We start with a helical minibinder of 91 residues that has no reliably predicted way of sitting on its target, a phosphotransferase system EIIB component type 2/3 domain-containing protein from Erysipelotrichaceae. Every structure and outcome here is computed rather than measured.

Here is the target: MKKIILLCIHGMSAHLIAQKLQEALPETEIISMGIEQLAINDEISQILLAPQIRYCENELKNTYPNILIQVISMDNYASMDVMGIIEECKI

And here is the starting design: PSYEEILKRYEELKKEVEGYPEYAKELMKVIEKMKKVVEKGESEEEMEKVIEEFRELYKKVKGKVDPEILFKMMMLFISLIDAYLEKKKKQ

The two are predicted to dock like this:
Amino acid sequence: MKKIILLCIHGMSAHLIAQKLQEALPETEIISMGIEQLAINDEISQILLAPQIRYCENELKNTYPNILIQVISMDNYASMDVMGIIEECKI
Amino acid sequence: PSYEEILKRYEELKKEVEGYPEYAKELMKVIEKMKKVVEKGESEEEMEKVIEEFRELYKKVKGKVDPEILFKMMMLFISLIDAYLEKKKKQ
Repeated sequence: MKKIILLCIHGMSAHLIAQKLQEALPETEIISMGIEQLAINDEISQILLAPQIRYCENELKNTYPNILIQVISMDNYASMDVMGIIEECKI
Repeated sequence: PSYEEILKRYEELKKEVEGYPEYAKELMKVIEKMKKVVEKGESEEEMEKVIEEFRELYKKVKGKVDPEILFKMMMLFISLIDAYLEKKKKQ
């Protein structure tokens, strides 16, 4: 089973987006969490970064070179375009 | 940011858009709808209708409006969604 983290700073909008992603991807586990609570295990295949924390991309890629790190575009995030996020982030 | 800071950003952006084409003003009208949804404590269904309206209008106007202005609009819109969800959580 594929496990994906949606990483954010703060805000319930990330939880809502994660919920909508989970509904669209019933075979995939979608977990939202704040950057300060980031917990990685061997089952995590991908991390989606909320656009507000896009500055963390390079640090996370260096720290977790075997995990796919991708930033959700501001337009897909602000409009909560779930299918756009899936296509953009190659989920 | 506090709701007071969100309102300040709203008023500043509204003034900045006054000199822009009608498409930018139409996006600001949708942002105003979300502001009213927050202030009136409308249902989540109403909030989601405004999100869908924003998404559809954004598709029509991207590429026609200054990218910096669009970014500010998207950041403001996300902030309003977060404010709504935080308000509803406390109820």

Trial 1 makes the substitution R55W in the binder's third helix. Without a dependable pose, we cannot say what the arginine touches. The variant ranks lower than the start, which remains the running best. Its placement is also uncertain, so contacts offer no explanation.

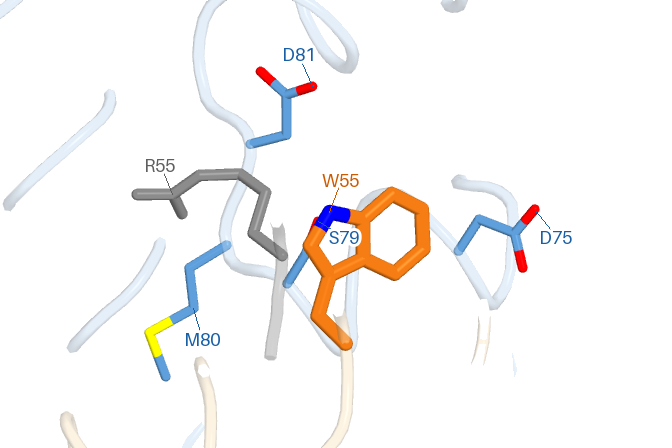
R55W, with the old side chain in gray, the new one in orange, and target residues D75, S79, M80 and D81 in blue. Throughout, dashed lines are the polar contacts of just the one model drawn; some don't hold up in repeat predictions, and the text doesn't count them.

Trial 2 moves to the fourth helix with D82E, lengthening an acidic side chain whose partners are unknown. This is predicted to be deleterious, and the binder still finds no definite position.

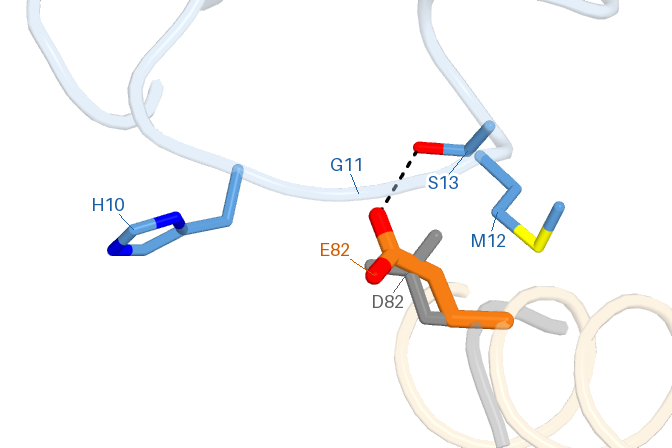
D82E beside target residues H10, G11, M12 and S13.

Trial 3 combines M74H and D82N, both in the fourth helix and neither with established contacts. The calculation disfavors the pair. With an unsettled pose and two changes at once, we cannot blame either.

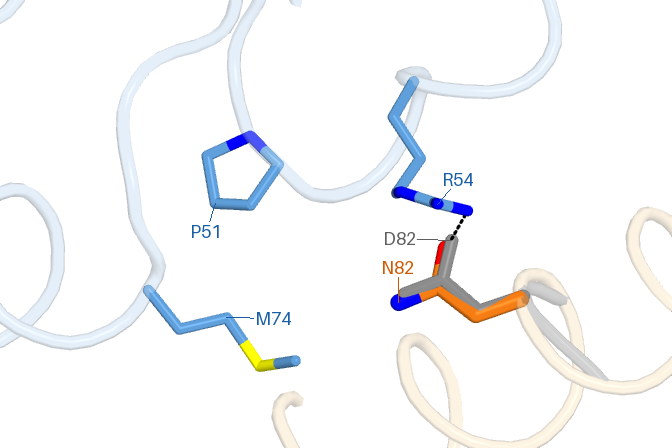
D82N, with the old binder laid onto the new pose, near target residues P51, R54 and M74.

In trial 4, F77M trades an aromatic ring in the same helix, again without known partners, for a flexible chain. The result is inferior by the score, and there is no trustworthy interface to tell us why.

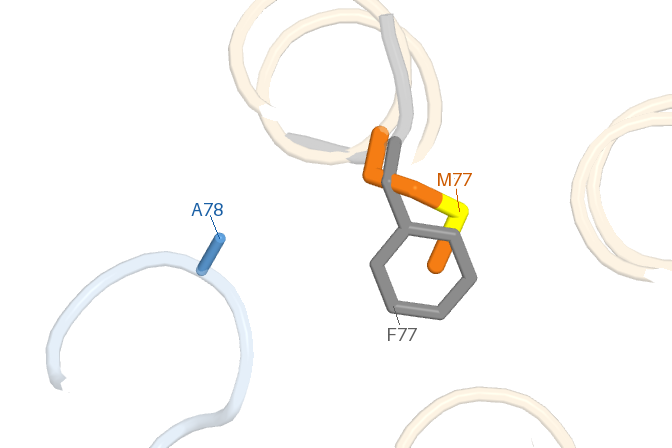
F77M next to target A78.

Trial 5 returns to binder M74, its contacts still undefined, with M74Y. The tyrosine is predicted to diminish binding, and the docking stays unresolved.

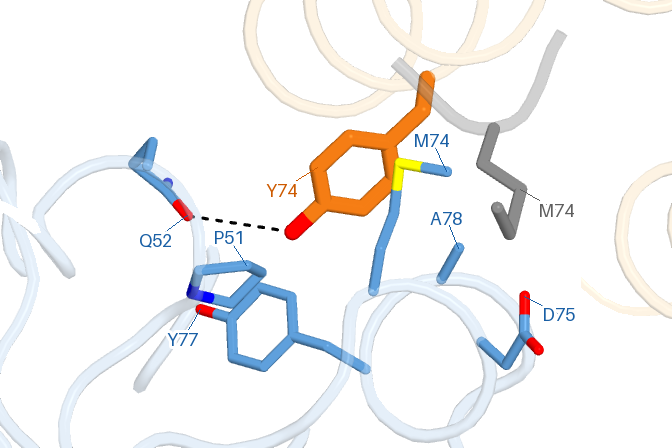
M74Y among target residues P51, Q52, M74, D75, Y77 and A78.

Trial 6, E45D, shortens a third-helix side chain with no assigned partner. The substitution is predicted to be roughly neutral, so we keep the starting design. D45 makes no consistent contact with the target, which may be why it matters little.

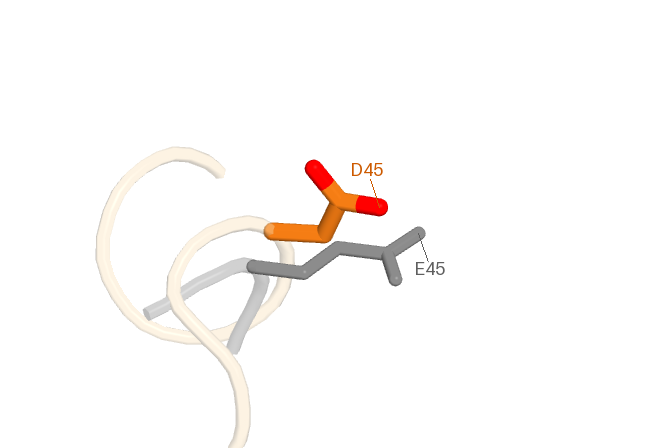
E45D, with no target residue near enough to draw.

Trial 7 pairs M75E with K89A in the fourth helix, where neither old residue can be placed against the target. The calculation favors this design, and it becomes the running best.

Now we have an interface to read. Binder A89 rests against target M12, while binder E75 only grazes target M74. A small nonpolar alanine may suit M12 better than a charged lysine, but the substitutions arrive together, so neither gets sole credit. Both carry forward.

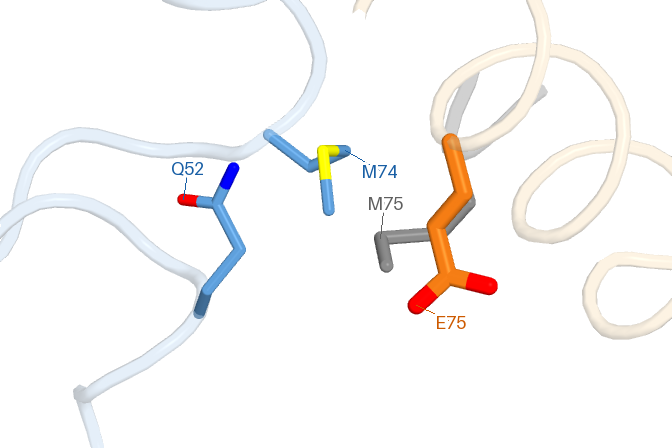
M75E near target residues Q52 and M74.

Trial 8 is I81H, at a fourth-helix isoleucine that lies against target M80. It ranks lower than the running best, and the pose becomes uncertain again. Perhaps a short, rigid ring cannot fit against that methionine as the isoleucine does.

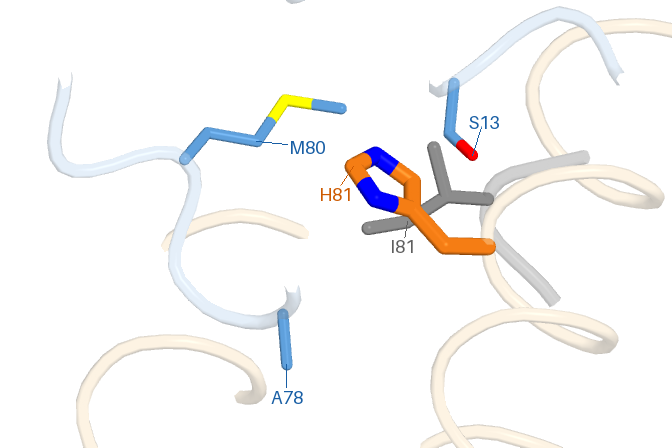
I81H with target residues S13, A78 and M80.

Trial 9 makes D82S. The binder's aspartate sits against target G11 and hydrogen-bonds to the backbone of M12 and S13, as well as to the S13 side chain. Serine is predicted to be strongly deleterious, and no reliable pose survives.

A carboxylate can accept several hydrogen bonds at the start of a helix, where backbone NH groups are exposed. The charge and reach of aspartate probably both matter, which would also fit the earlier results with glutamate and, less cleanly, asparagine.

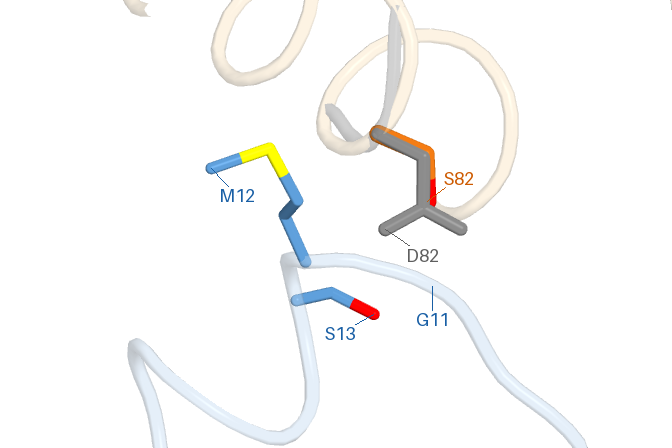
D82S, with the variant laid onto the earlier design's pose, beside target residues G11, M12 and S13.

Trial 10 reverses a charge with E75K, where the glutamate just brushes target M74. The variant is inferior by the score and loses its defined placement. A positive charge may be unwelcome here, though so faint a contact does not explain the result.

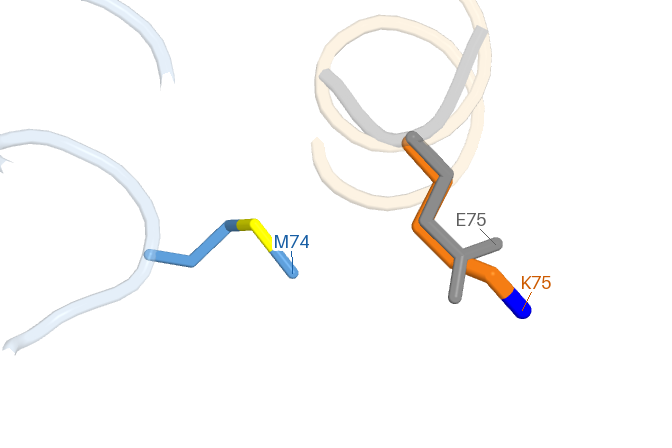
E75K alongside target M74.

Trial 11 is L85V, at a fourth-helix leucine nestled against target M12 and L16. This is predicted to diminish binding, and the pose is no longer dependable. Valine is plausibly too short to cover both hydrophobic residues, and it is generally less suited to a helix.

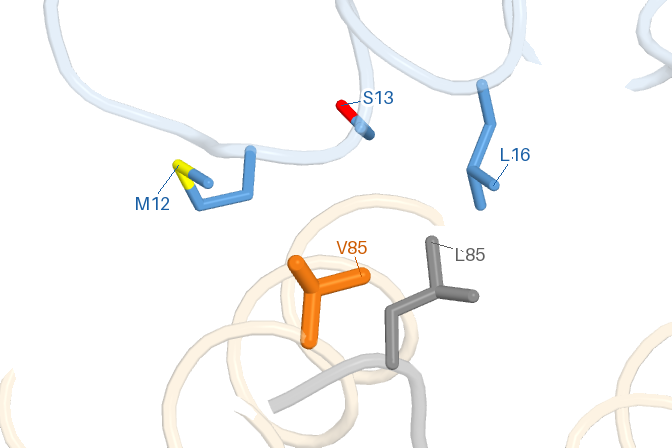
L85V facing target residues M12, S13 and L16.

Trial 12 makes I81R, again replacing the isoleucine that leans on target M80. It is predicted to boost binding greatly, and R81 joins the running best.

The arginine keeps the M80 contact and adds hydrogen bonds to target S13 and to the backbone of target Y77 and A78. Its long stem probably does the isoleucine's job, while its tip reaches oxygens that histidine could not span. Elsewhere, binder M47 meets target L16, while binder I51 and F71 lose contact with target S79 and R54, respectively.

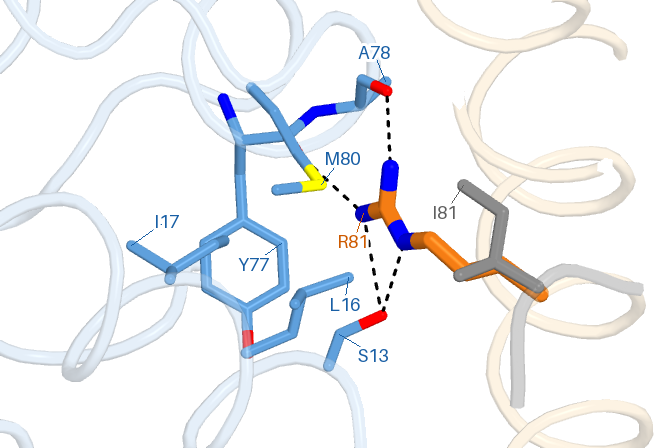
I81R amid target residues S13, L16, I17, Y77, A78 and M80.

Trial 13 is F77L, where the phenylalanine only skims target A78. The variant is superior by the score and becomes the running best. Leucine settles properly against A78. Binder I51 also regains target S79, although binder M47 leaves target L16 and binder F54 leaves S79. Methionine ranked lower here in the starting design, so the gain may reflect leucine's compact, branched shape more than simply removing the ring.

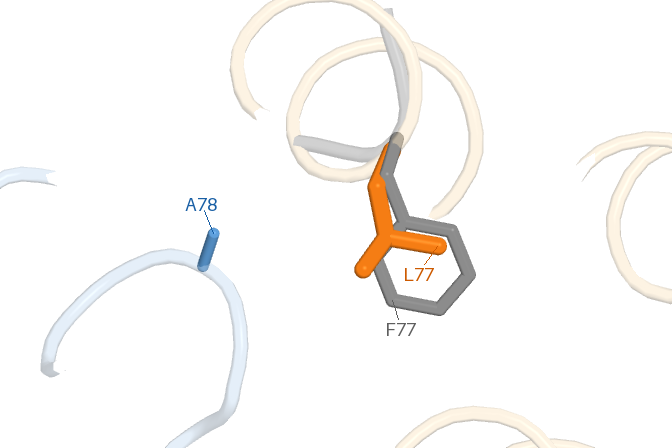
F77L next to target A78.

Trial 14 puts E44W into the third helix, at a glutamate in glancing contact with target L16. The calculation strongly disfavors it. Yet the tryptophan lies against target L16 and M80, so the contacts do not explain the drop. Touching more of the target is no guarantee of a better prediction.

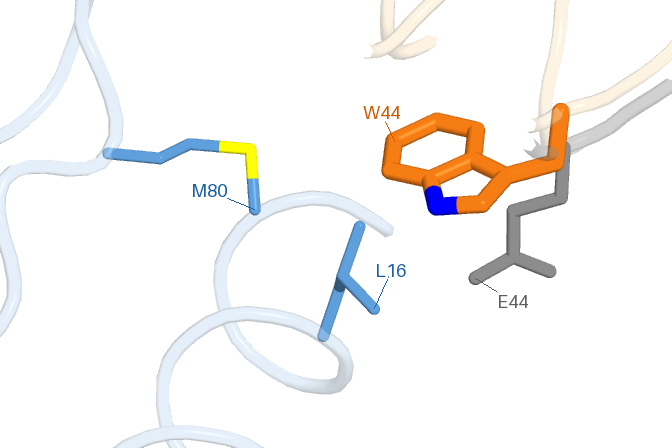
E44W with target residues L16 and M80.

Trial 15 combines E75L and L85V. The glutamate scarcely reaches target M74, and the leucine covers target M12 and L16. Together, the substitutions are predicted to be deleterious.

Binder L75 now rests on target M74, and binder K59 gains a salt bridge to target D81. But V85 holds only M12, binder D82 loses target G11 and its hydrogen bond to the M12 backbone, and binder E86 loses M12 too. The losses around M12 may outweigh the gains.

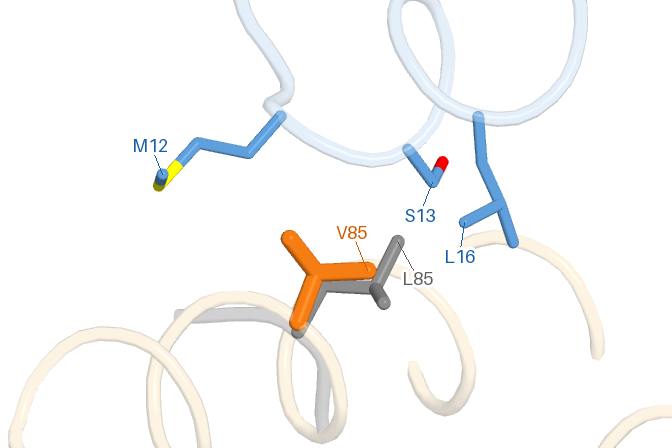
L85V in the paired variant, with target residues M12, S13 and L16.

Trial 16 makes L85V alone in the running best, removing the same leucine from target M12 and L16. It ranks lower. The valine touches target M12 and S13 but misses L16. Binder R81 gains packing against S13, while binder D82 again loses G11 and the M12 backbone, and binder A89 comes off M12. So valine is enough to disturb the aspartate, which suggests that leucine helps seat this whole stretch of helix.

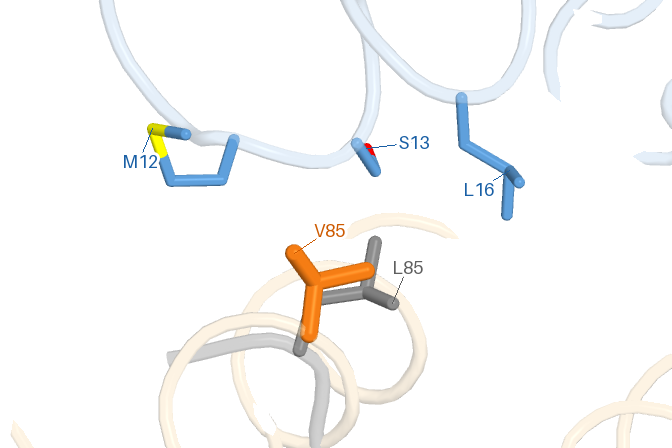
L85V alone, with target residues M12, S13 and L16.

The overall best is therefore the design from trial 13, carrying M75E, F77L, I81R and K89A. It ranks far higher than the start, and its interface is predicted with confidence.

Here is its sequence: PSYEEILKRYEELKKEVEGYPEYAKELMKVIEKMKKVVEKGESEEEMEKVIEEFRELYKKVKGKVDPEILFKMMELLISLRDAYLEKKAKQ

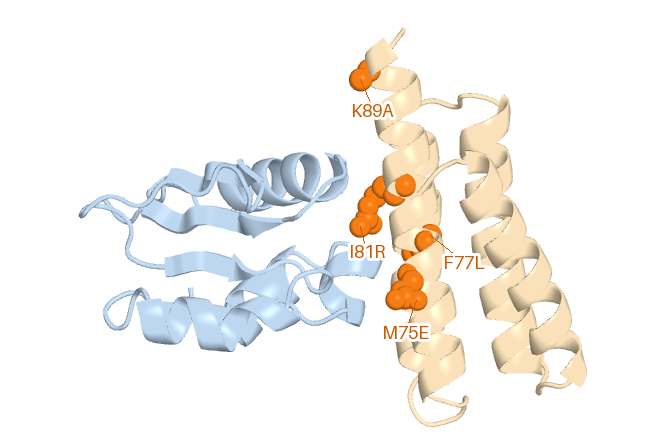
The whole final complex, with the target in pale blue, the binder in pale orange, and side chains that differ from the start as orange spheres.

So what does this target want? The predictions favor a helix with two neighboring polar anchors: an aspartate at binder position 82 for the target's G11 to S13 segment, and an arginine at 81 bridging target S13 and the backbone of Y77 and A78 while lying on M80.

Around these, they favor well-fitted nonpolar side chains: leucine at 85 across target M12 and L16, and leucine at 77 on target A78. Binder F71, M74 and I78 cover the patch around target M74. Alanine at 89 and glutamate at 75 are favored as a pair.

The third helix and the following loop add support in the model. Binder I51 and R55 engage target S79 and M80, binder Y58 meets target D75, and binder E48 and K62 form salt bridges with target K20 and D75, respectively. Of these, only R55 is varied in the trials.

The predictions argue against replacing the binder's D82, and against histidine at 81, valine at 85, lysine at 75 and tryptophan at 44. In the starting design, they also disfavor tryptophan at 55, tyrosine at 74 and methionine at 77. Side chains with the length and shape to match their partners appear to count for more than added bulk.